# Side-chain changes in a minibinder against ATP synthase subunit delta

Target, ATP synthase subunit delta from Prevotellaceae: MDIGIVASRYAKALFRFSVEKNEEKTVYSEMQRLDRSFRQVAALNVTLQNPLLKNEQKISLLSMACAEEKQEIAESTKRFIRLVVEKKRAEMMHFIATSFVRLYEEEKRIVNAHLTLATPATERVTERLLSLVKARTNREVCLNTNVDPTLQAGFILEYDDYRLDASLRGQLENLRRDLK

Starting binder, 70 residues: MSDEEKEELEIRIEVYIEQMEAIFGDSKYAKDMKKAIEKVKKSSEKDYDSMPKALANLQIAFAEYLKAQQ

This is the structural model for those sequences.
């Protein structure tokens, strides 16, 4: 069986379980760190394949690789690591982590928001509008800003299929139409 | 007015205040315009339905000021 197919099935199981526990964002961070650990420490994967290493030692090693020193990892991650090690699949853990990261990013669809302002944005305006988009989409947001003085004042906010034209330019156009 | 419409209106006011402050600085005109904007914010606490007209009047005054600066 293709190792990618098996790793994908484990990643989907972790994703579903972590969503049920409302831990999926934390698990995402932990799987990203685990992926980096495997890439930076070549000995990690070799050590996990050592038949003399006991299951509890493999579990401890993988758990430490998921978080900074002394940080608790998510309960979903703890249970999942134990499952993988007890099923004798620890050698697949890097592929599973990579698959989870991709799955999470596909499912959570980062919102790309565009903010056009008449004058350069302050941190306060940026944070306020970022919070608005986060609240309305309930997703992670990447906010891109630019300046267009032809707006005269105000802003235009765009994300997904939504467009809010709160510019003076837009208001004057609306007023002109209403006077007809 | 829906909660969503109220939130959008409040954000529009906040951005206009910051932009007016950036353009006018500490000028006497900036102080007068800021007072007018604060009155609009205060009326939104009592009657959100009157708020769009009040804001539109301020926007028109701002547009006239910007034209005069050409």
């Amino acid at each position: 069986m293709d190792i990618g197919i098996v790793a994908s099935r484990y990643a989907k199981a972790l994703f579903r379980f972590s969503v049920e526990k409302n831990e999926e964002k934390t698990v995402y961070s932990e799987m990203q760190r685990l992926d980096r650990s495997f890439r930076q420490v070549a000995a990690l994967n070799v050590t996990l394949q050592n038949p003399l290493l006991k299951n509890e030692q493999k579990i401890s090693l993988l758990s430490m690789a998921c978080a900074e020193e002394k940080q608790e990892i998510a309960e979903s991650t703890k249970r999942f690591i134990r499952l993988v090690v007890e099923k004798k699949r620890a050698e697949m853990m890097h592929f599973i982590a990579t698959s989870f990261v991709r799955l999470y990013e596909e499912e959570k669809r980062i919102v790309n928001a565009h903010l056009t302002l008449a004058t350069p944005a302050t941190e306060r305006v940026t944070e306020r509008l970022l919070s608005l988009v986060k609240a309305r989409t309930n997703r992670e947001v990447c906010l891109n800003t630019n300046v267009d003085p032809t707006l005269q004042a105000g802003f235009i906010l765009e994300y997904d299929d939504y467009r809010l034209d709160a510019s003076l330019r837009g208001q004057l156009e609306n007023l002109r139409r209403d006077l007809k | 007015m829906s909660d969503e419409e109220k939130e959008e209106l409040e954000i529009r006011i906040e951005v206009y205040i910051e932009q007016m402050e950036a353009i006018f600085g500490d000028s006497k005109y900036a102080k007068d315009m800021k007072k007018a904007i604060e009155k609009v914010k205060k009326s939104s606490e009592k009657d959100y339905d009157s708020m769009p007209k009040a804001l539109a009047n301020l926007q028109i005054a701002f547009a006239e000021y910007l034209k005069a600066q050409q």

The site combined helices, strands and loops of the target. Its Val125, Leu129, Leu132 and Phe155 formed a hydrophobic surface, bordered by the positively charged Arg124, Arg128 and Arg136. Nearby lay the target loops around Thr122 and Ala153. In the starting design, binder helix 1 ran across this surface, while binder helix 3 reached the target's Ala153, Leu168 and Leu175.

All structures and effects on binding described here were computed, so they are a model's plausible guesses rather than measurements. The starting design served as the first running best.

## 1. Q19F

Per the model, Q19F probably impaired recognition of the target. Gln19, in binder helix 1, had rested against the target's Ala153 and Gly154 and hydrogen-bonded to the Gly154 backbone. With phenylalanine there, the binder could not be placed reliably. A phenyl ring cannot replace an amide's hydrogen bond, and it may also have been too bulky for this loop. The change was dropped.

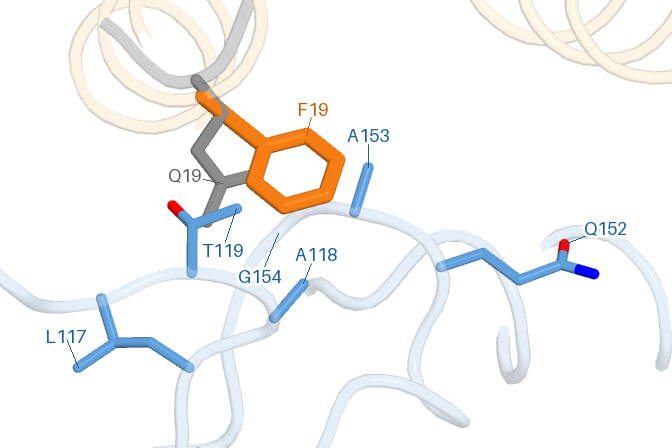
Q19F laid onto the earlier design's pose, with the old side chain in gray, the new one in orange and target residues, including Thr119, Ala153 and Gly154, in blue. Dashes in these pictures mark polar contacts in a single prediction; the text goes by what most predictions agree on, which may be fewer bonds.

## 2. A22Q

With A22Q swapped in, the candidate ended up a stronger predicted binder. Ala22, in binder helix 1, had made no consistent contact with the target. Gln22 hydrogen-bonded to the target's Thr119 and to the backbone of its Pro120. The longer polar side chain apparently bridged a gap that a methyl group could not. This candidate became the running best.

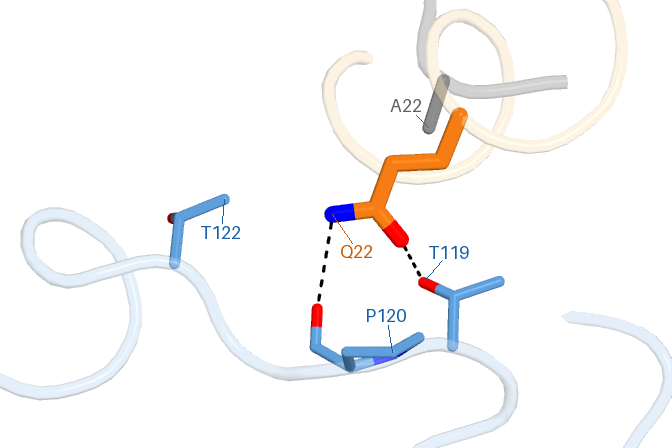
A22Q beside target residues Thr119, Pro120 and Thr122.

## 3. Q22N and A63I

Versus the running best, the candidate with Q22N and A63I was predicted to bind worse. The binder's Gln22 had bonded to the target's Thr119 and Pro120, and Ala63, in binder helix 3, had touched the target's Leu168. No dependable pose emerged for the candidate. Asparagine keeps the amide but may have been too short to reach the loop, while isoleucine may have crowded Leu168. Their effects could not be separated, and neither change was kept.

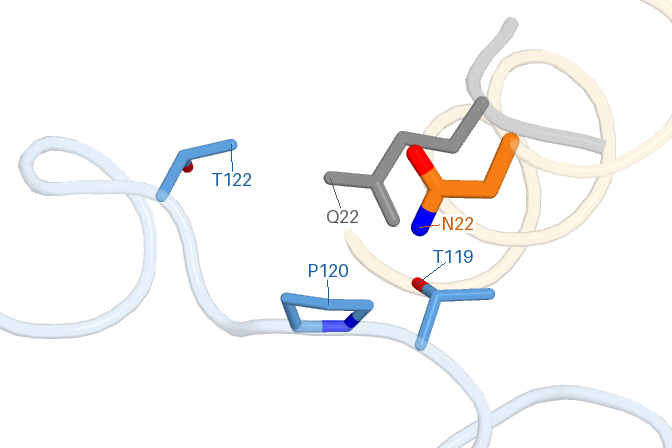
Q22N laid onto the earlier design's pose, with target residues Thr119, Pro120 and Thr122.

## 4. Q19V and Q22L

Together, Q19V and Q22L probably impaired binding, and the predicted loss was large. The binder's glutamines had supplied hydrogen bonds to the target's Thr119 and to its backbone at Pro120 and Gly154. Valine and leucine side chains can form no such bonds, and the model found no convincing placement. This end of helix 1 seemed to need polar groups, although the share of each change was unknown. Both glutamines stayed.

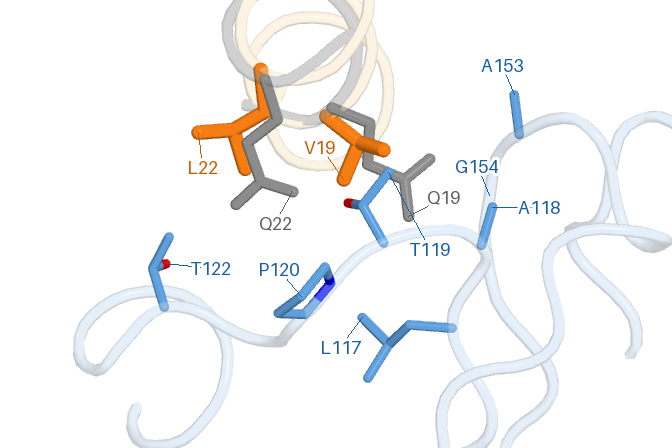
Q19V and Q22L laid onto the earlier design's pose, near target residues Thr119, Pro120, Ala153 and Gly154.

## 5. R12I

Taken alone, R12I gave a candidate that, by prediction, may well have bound far more tightly than the running best. Arg12, in binder helix 1, had lain against the target's Phe155 and Ala166, and Ile12 met the same residues. The partners alone therefore did not explain the gain. A compact hydrophobic side chain plausibly suited this nonpolar patch better than a flexible, charged one that is costly to bury. R12I joined A22Q in the running best.

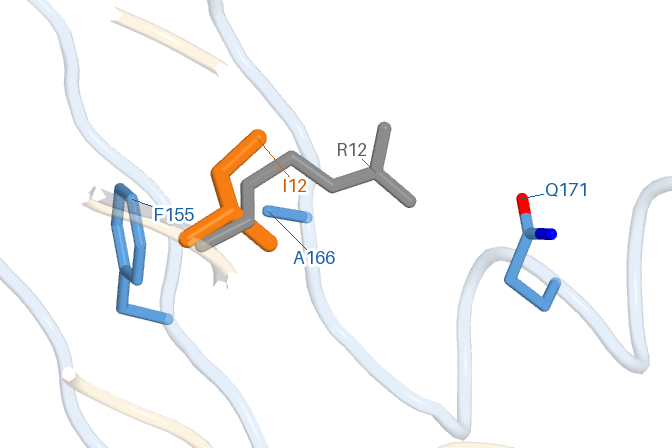
R12I with target residues Phe155, Ala166 and Gln171.

## 6. I11Y and F62S

Introducing I11Y and F62S was predicted to lower binding sharply. Ile11, in binder helix 1, had nestled among the target's Arg128, Leu129 and Leu132, and Phe62, in binder helix 3, had covered the target's Ala153. The candidate's pose was too uncertain to interpret. Tyrosine may have been too large for the first spot, and serine too small and polar for the second, but neither was tested alone. Both changes were discarded.

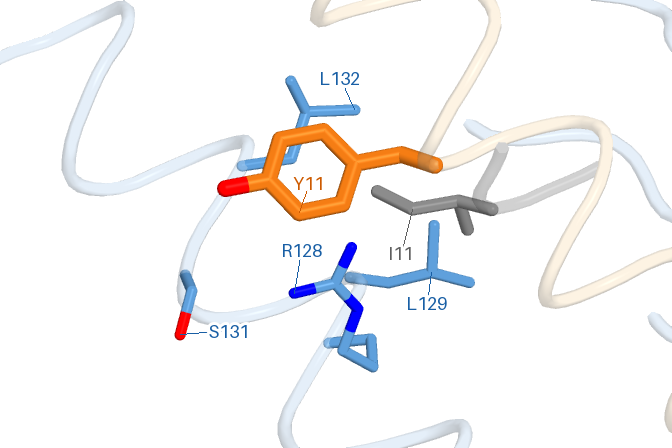
I11Y with target residues Arg128, Leu129, Ser131 and Leu132.

## 7. E18D and I23L

Per the model, E18D with I23L probably enhanced recognition of the target. Both sat in binder helix 1. Asp18 kept the hydrogen bond that Glu18 had made to the target's Thr122, gave up the salt bridge to its Arg124 and came against its Val125. Leu23 touched the target's Thr119, as Ile23 had. Farther along the helix, the binder's Glu4 gained contact with the target's Arg136, and its Glu7 formed a salt bridge to the same residue.

The helix may have settled more favorably along the site, but neither change could be credited alone. Both were carried into the running best.

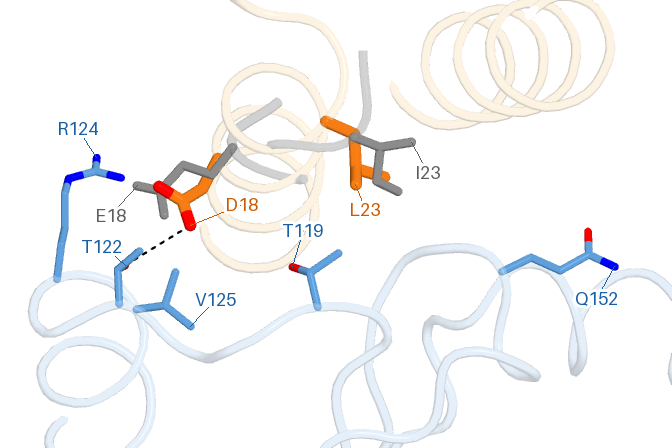
E18D and I23L with target residues Thr119, Thr122, Arg124 and Val125.

## 8. Y16W

With Y16W swapped in, the candidate ended up a weaker binder in the model. Tyr16, in binder helix 1, had lain over the target's Ala153 and Gly154 and hydrogen-bonded to its backbone at Ala166 and Leu168. Trp16 kept most of this, but touched Leu168 without bonding to it. The binder's Gln19 and Gln59 also lost their packing against the target's Thr119 and Leu168, respectively. A tyrosine hydroxyl can both donate and accept hydrogen bonds, whereas the indole NH only donates, which may explain the preference. Tyr16 stayed.

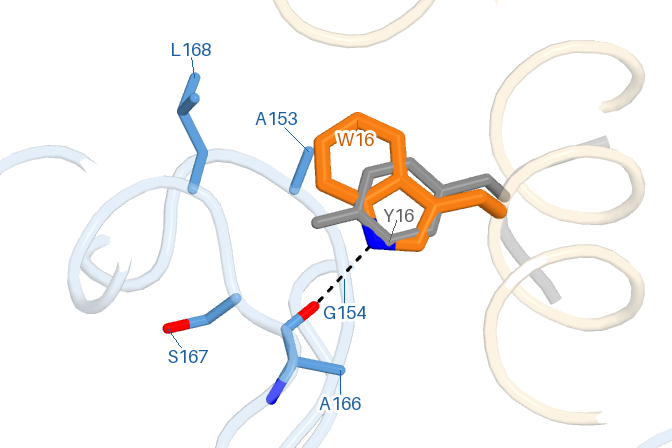
Y16W with target residues Ala153, Gly154, Ala166 and Leu168.

## 9. E14G

E14G probably impaired binding, by a wide computed margin. Glu14, in binder helix 1, had formed salt bridges with the target's Arg124 and Arg128, whereas Gly14 only grazed Arg124. The binder's Asp18 picked up a bridge to Arg124, but its Glu7 lost the one to the target's Arg136. Lost charge pairing was a likely cause, and glycine may also have destabilized the helix. The change was dropped.

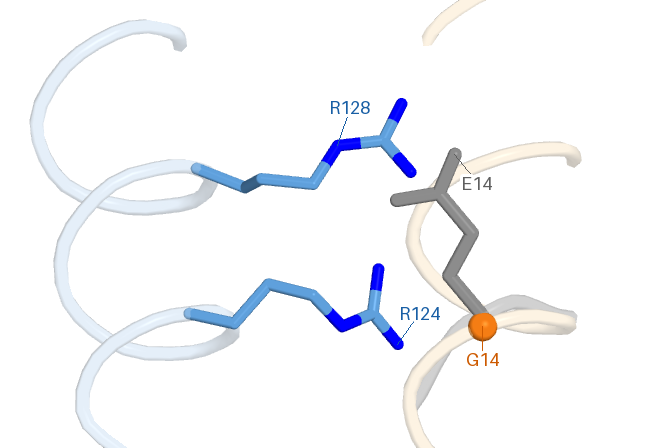
E14G with target residues Arg124 and Arg128.

## 10. E8T

Taken alone, the E8T candidate may well have bound less tightly than the running best, according to the model. Glu8, in binder helix 1, had lain against the target's Arg136 in a salt bridge and hydrogen-bonded to its Tyr162. Thr8 offered only a hydrogen bond to Arg136. In binder helix 3, Ala63 gained contact with the target's Leu168, while Gln59 lost its bond to the target's Gln171. The short, neutral threonine presumably lacked both the reach and the charge for this spot, and Glu8 was retained.

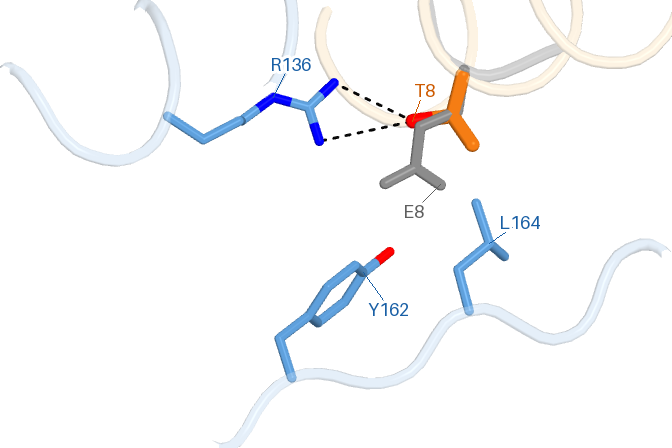
E8T with target residues Arg136, Tyr162 and Leu164.

## 11. Y16W and A30T

Introducing Y16W and A30T was expected to lower binding to the target. The binder's Trp16 again lacked the hydrogen bond to the target's Leu168 backbone. The binder's Phe62 and Ala63 gained contact with Leu168, but its Gln59 let go of that residue and of the target's Gln171. Position 30, in binder helix 2, had no lasting target contact as either alanine or threonine. The outcome resembled that of Y16W alone, suggesting that A30T did little. Neither change was kept.

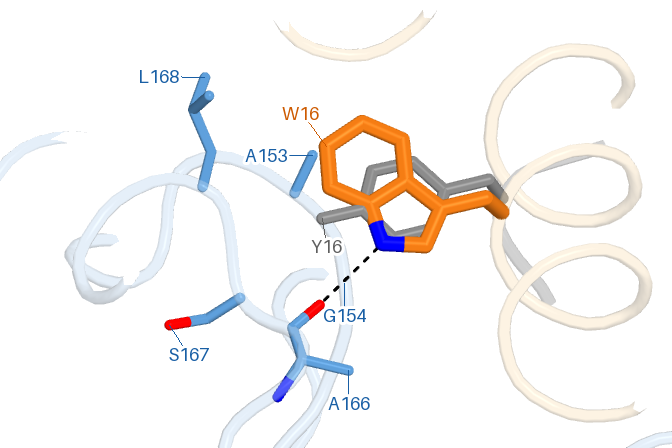
Y16W among target residues Ala153, Gly154, Ala166, Ser167 and Leu168.

## 12. Y16L

Per the model, Y16L probably impaired recognition of the target severely. The binder's Leu16 held no stable contact, losing both tyrosine's packing against the target's Ala153 and Gly154 and its bonds to the target backbone. In binder helix 3, Gln59 and Leu66 lost contact with the target's Leu168 and Gln152, respectively. Since tryptophan had cost less, the position seemed to reward aromatic reach and hydrogen bonding beyond simple hydrophobicity. The running best was unchanged.

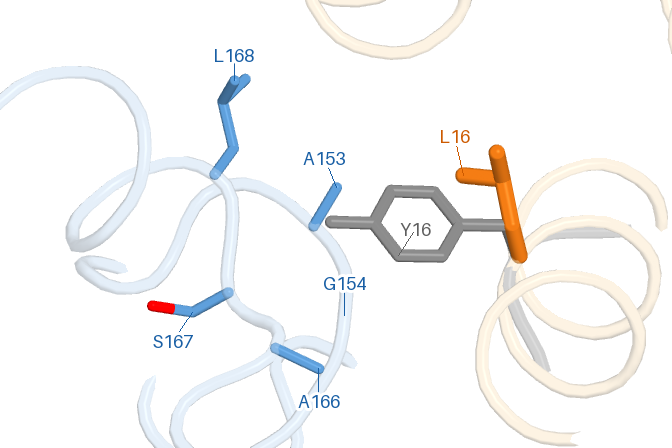
Y16L with target residues Ala153, Gly154, Ala166 and Leu168.

## 13. I11V and Y16W

With I11V and Y16W swapped in, the candidate came out a weaker predicted binder. The binder's Val11 kept isoleucine's contacts with the target's Arg128, Leu129 and Leu132, and the binder's Val15 now reached Leu129 as well. Trp16 once more missed the bond to the target's Leu168 backbone. The loss was of the same order as with Y16W alone, so valine may have been tolerated, though it was never tried separately. Both changes were set aside.

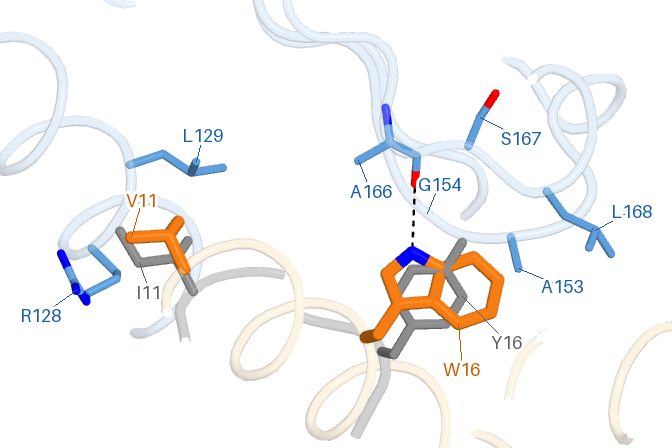
Y16W and I11V with target residues including Arg128, Leu129, Ala153 and Leu168.

## 14. Q59H

Versus the running best, Q59H was predicted to bind far worse. Gln59, in binder helix 3, had touched the target's Leu168 and hydrogen-bonded to its Gln171. His59 lay against the target's Ser167, Leu168 and Gln171 but made no hydrogen bond. The binder's Tyr16 also lost its bond to the Leu168 backbone, and its Leu66 left the target's Gln152. The rigid ring may have disturbed the area where both binder helices met the target. Gln59 stayed.

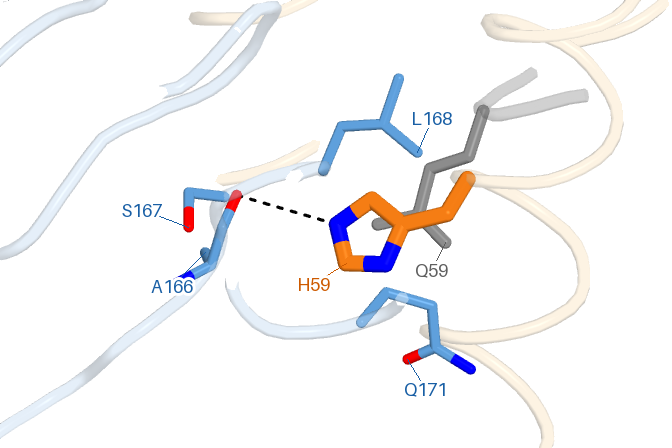
Q59H with target residues Ala166, Ser167, Leu168 and Gln171.

## 15. E10R and Y16W

E10R with Y16W probably impaired binding, and the modelled drop was steep. Glu10, in binder helix 1, had only brushed the target's Arg128, but Arg10 brought a positive charge close to it. The binder's Glu7 switched its salt bridge from the target's Arg136 to Arg128 and left the target's Leu132, while the binder's Glu4 lost its packing against Arg136. Trp16 made the same contacts as in candidate 8. The loss exceeded that of Y16W alone, suggesting an added cost from charge repulsion. Neither change was kept.

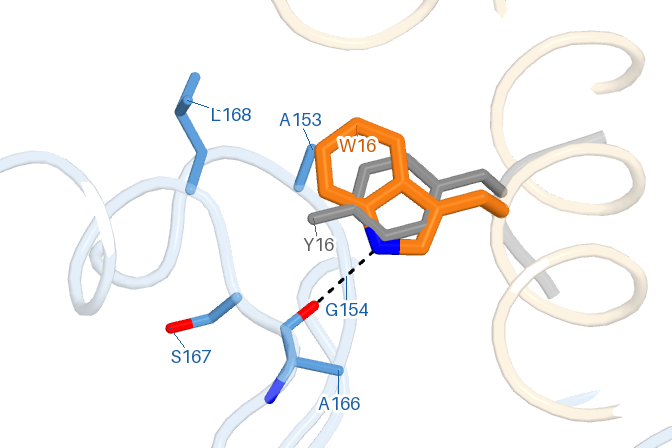
Y16W beside target residues Ala153, Gly154, Ala166 and Leu168.

## 16. Y16W and Y29L

Taken together, Y16W and Y29L gave a candidate that, in the model, may well have bound far less tightly than the running best. Here the binder's Trp16 only skimmed the target's Ala153 and made no backbone bonds. The binder's Gln59 and Phe62 lost their target contacts, while its Ala56 and Ile60 met the target's Gln171 and Leu172, respectively.

Position 29, in binder helix 2, had no consistent target contact before or after, so direct contacts there did not explain the extra loss over Y16W alone. Tyr29 may have helped hold the binder's helices in place. Both changes were dropped.

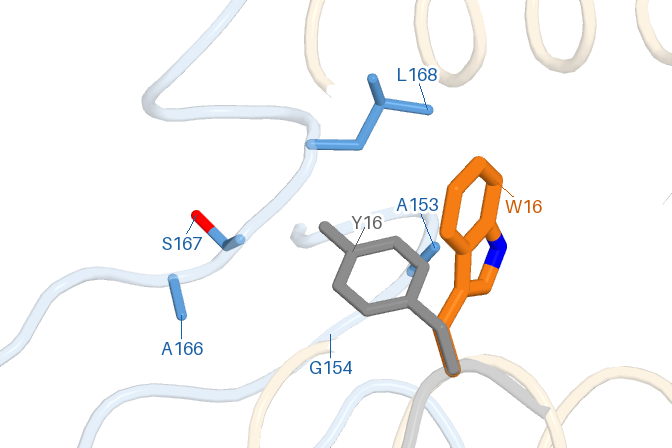
Y16W shown with target residues Ala153, Gly154, Ala166, Ser167 and Leu168.

## The best design overall

Candidate 7 finished as the best design, carrying R12I, E18D, A22Q and I23L. It was predicted to bind far better than the starting design, and its interface was modelled with confidence.

Final binder: MSDEEKEELEIIIEVYIDQMEQLFGDSKYAKDMKKAIEKVKKSSEKDYDSMPKALANLQIAFAEYLKAQQ

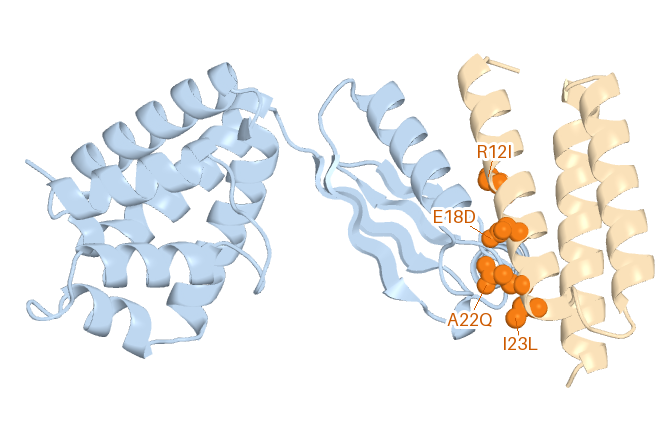
The whole final complex, with the target in pale blue, the binder in pale orange and the side chains that differ from the start as orange spheres.

## What this target wanted from a binder

The predictions favored a long helix with a hydrophobic center. The binder's Ile11, Ile12 and Val15 covered the target's Val125, Leu129, Leu132 and Phe155, with isoleucine much preferred to arginine at position 12. Beside them, acidic side chains at binder positions 7, 8 and 14 paired with the target's arginines.

Toward the target's loops, the predictions favored hydrogen-bonding side chains of suitable length. The binder's Tyr16 reached the target backbone at Ala166 and Leu168, Gln19 reached it at Gly154, and Gln22 engaged the target's Thr119 and Pro120. The binder's Asp18 and Leu23 were favored as a pair. On binder helix 3, Gln59 bonded to the target's Gln171, while Phe62 and Leu66 added nonpolar contact with the target's Ala153 and Gln152.

The predictions argued against tryptophan or leucine at binder position 16, hydrophobic replacements for the helix 1 glutamines, histidine at 59 and loss of the acids at 8 or 14. Less certainly, because the changes came in pairs, they disfavored a positive charge at 10, a bulky ring at 11, a shorter amide at 22, leucine at 29, serine at 62 and isoleucine at 63.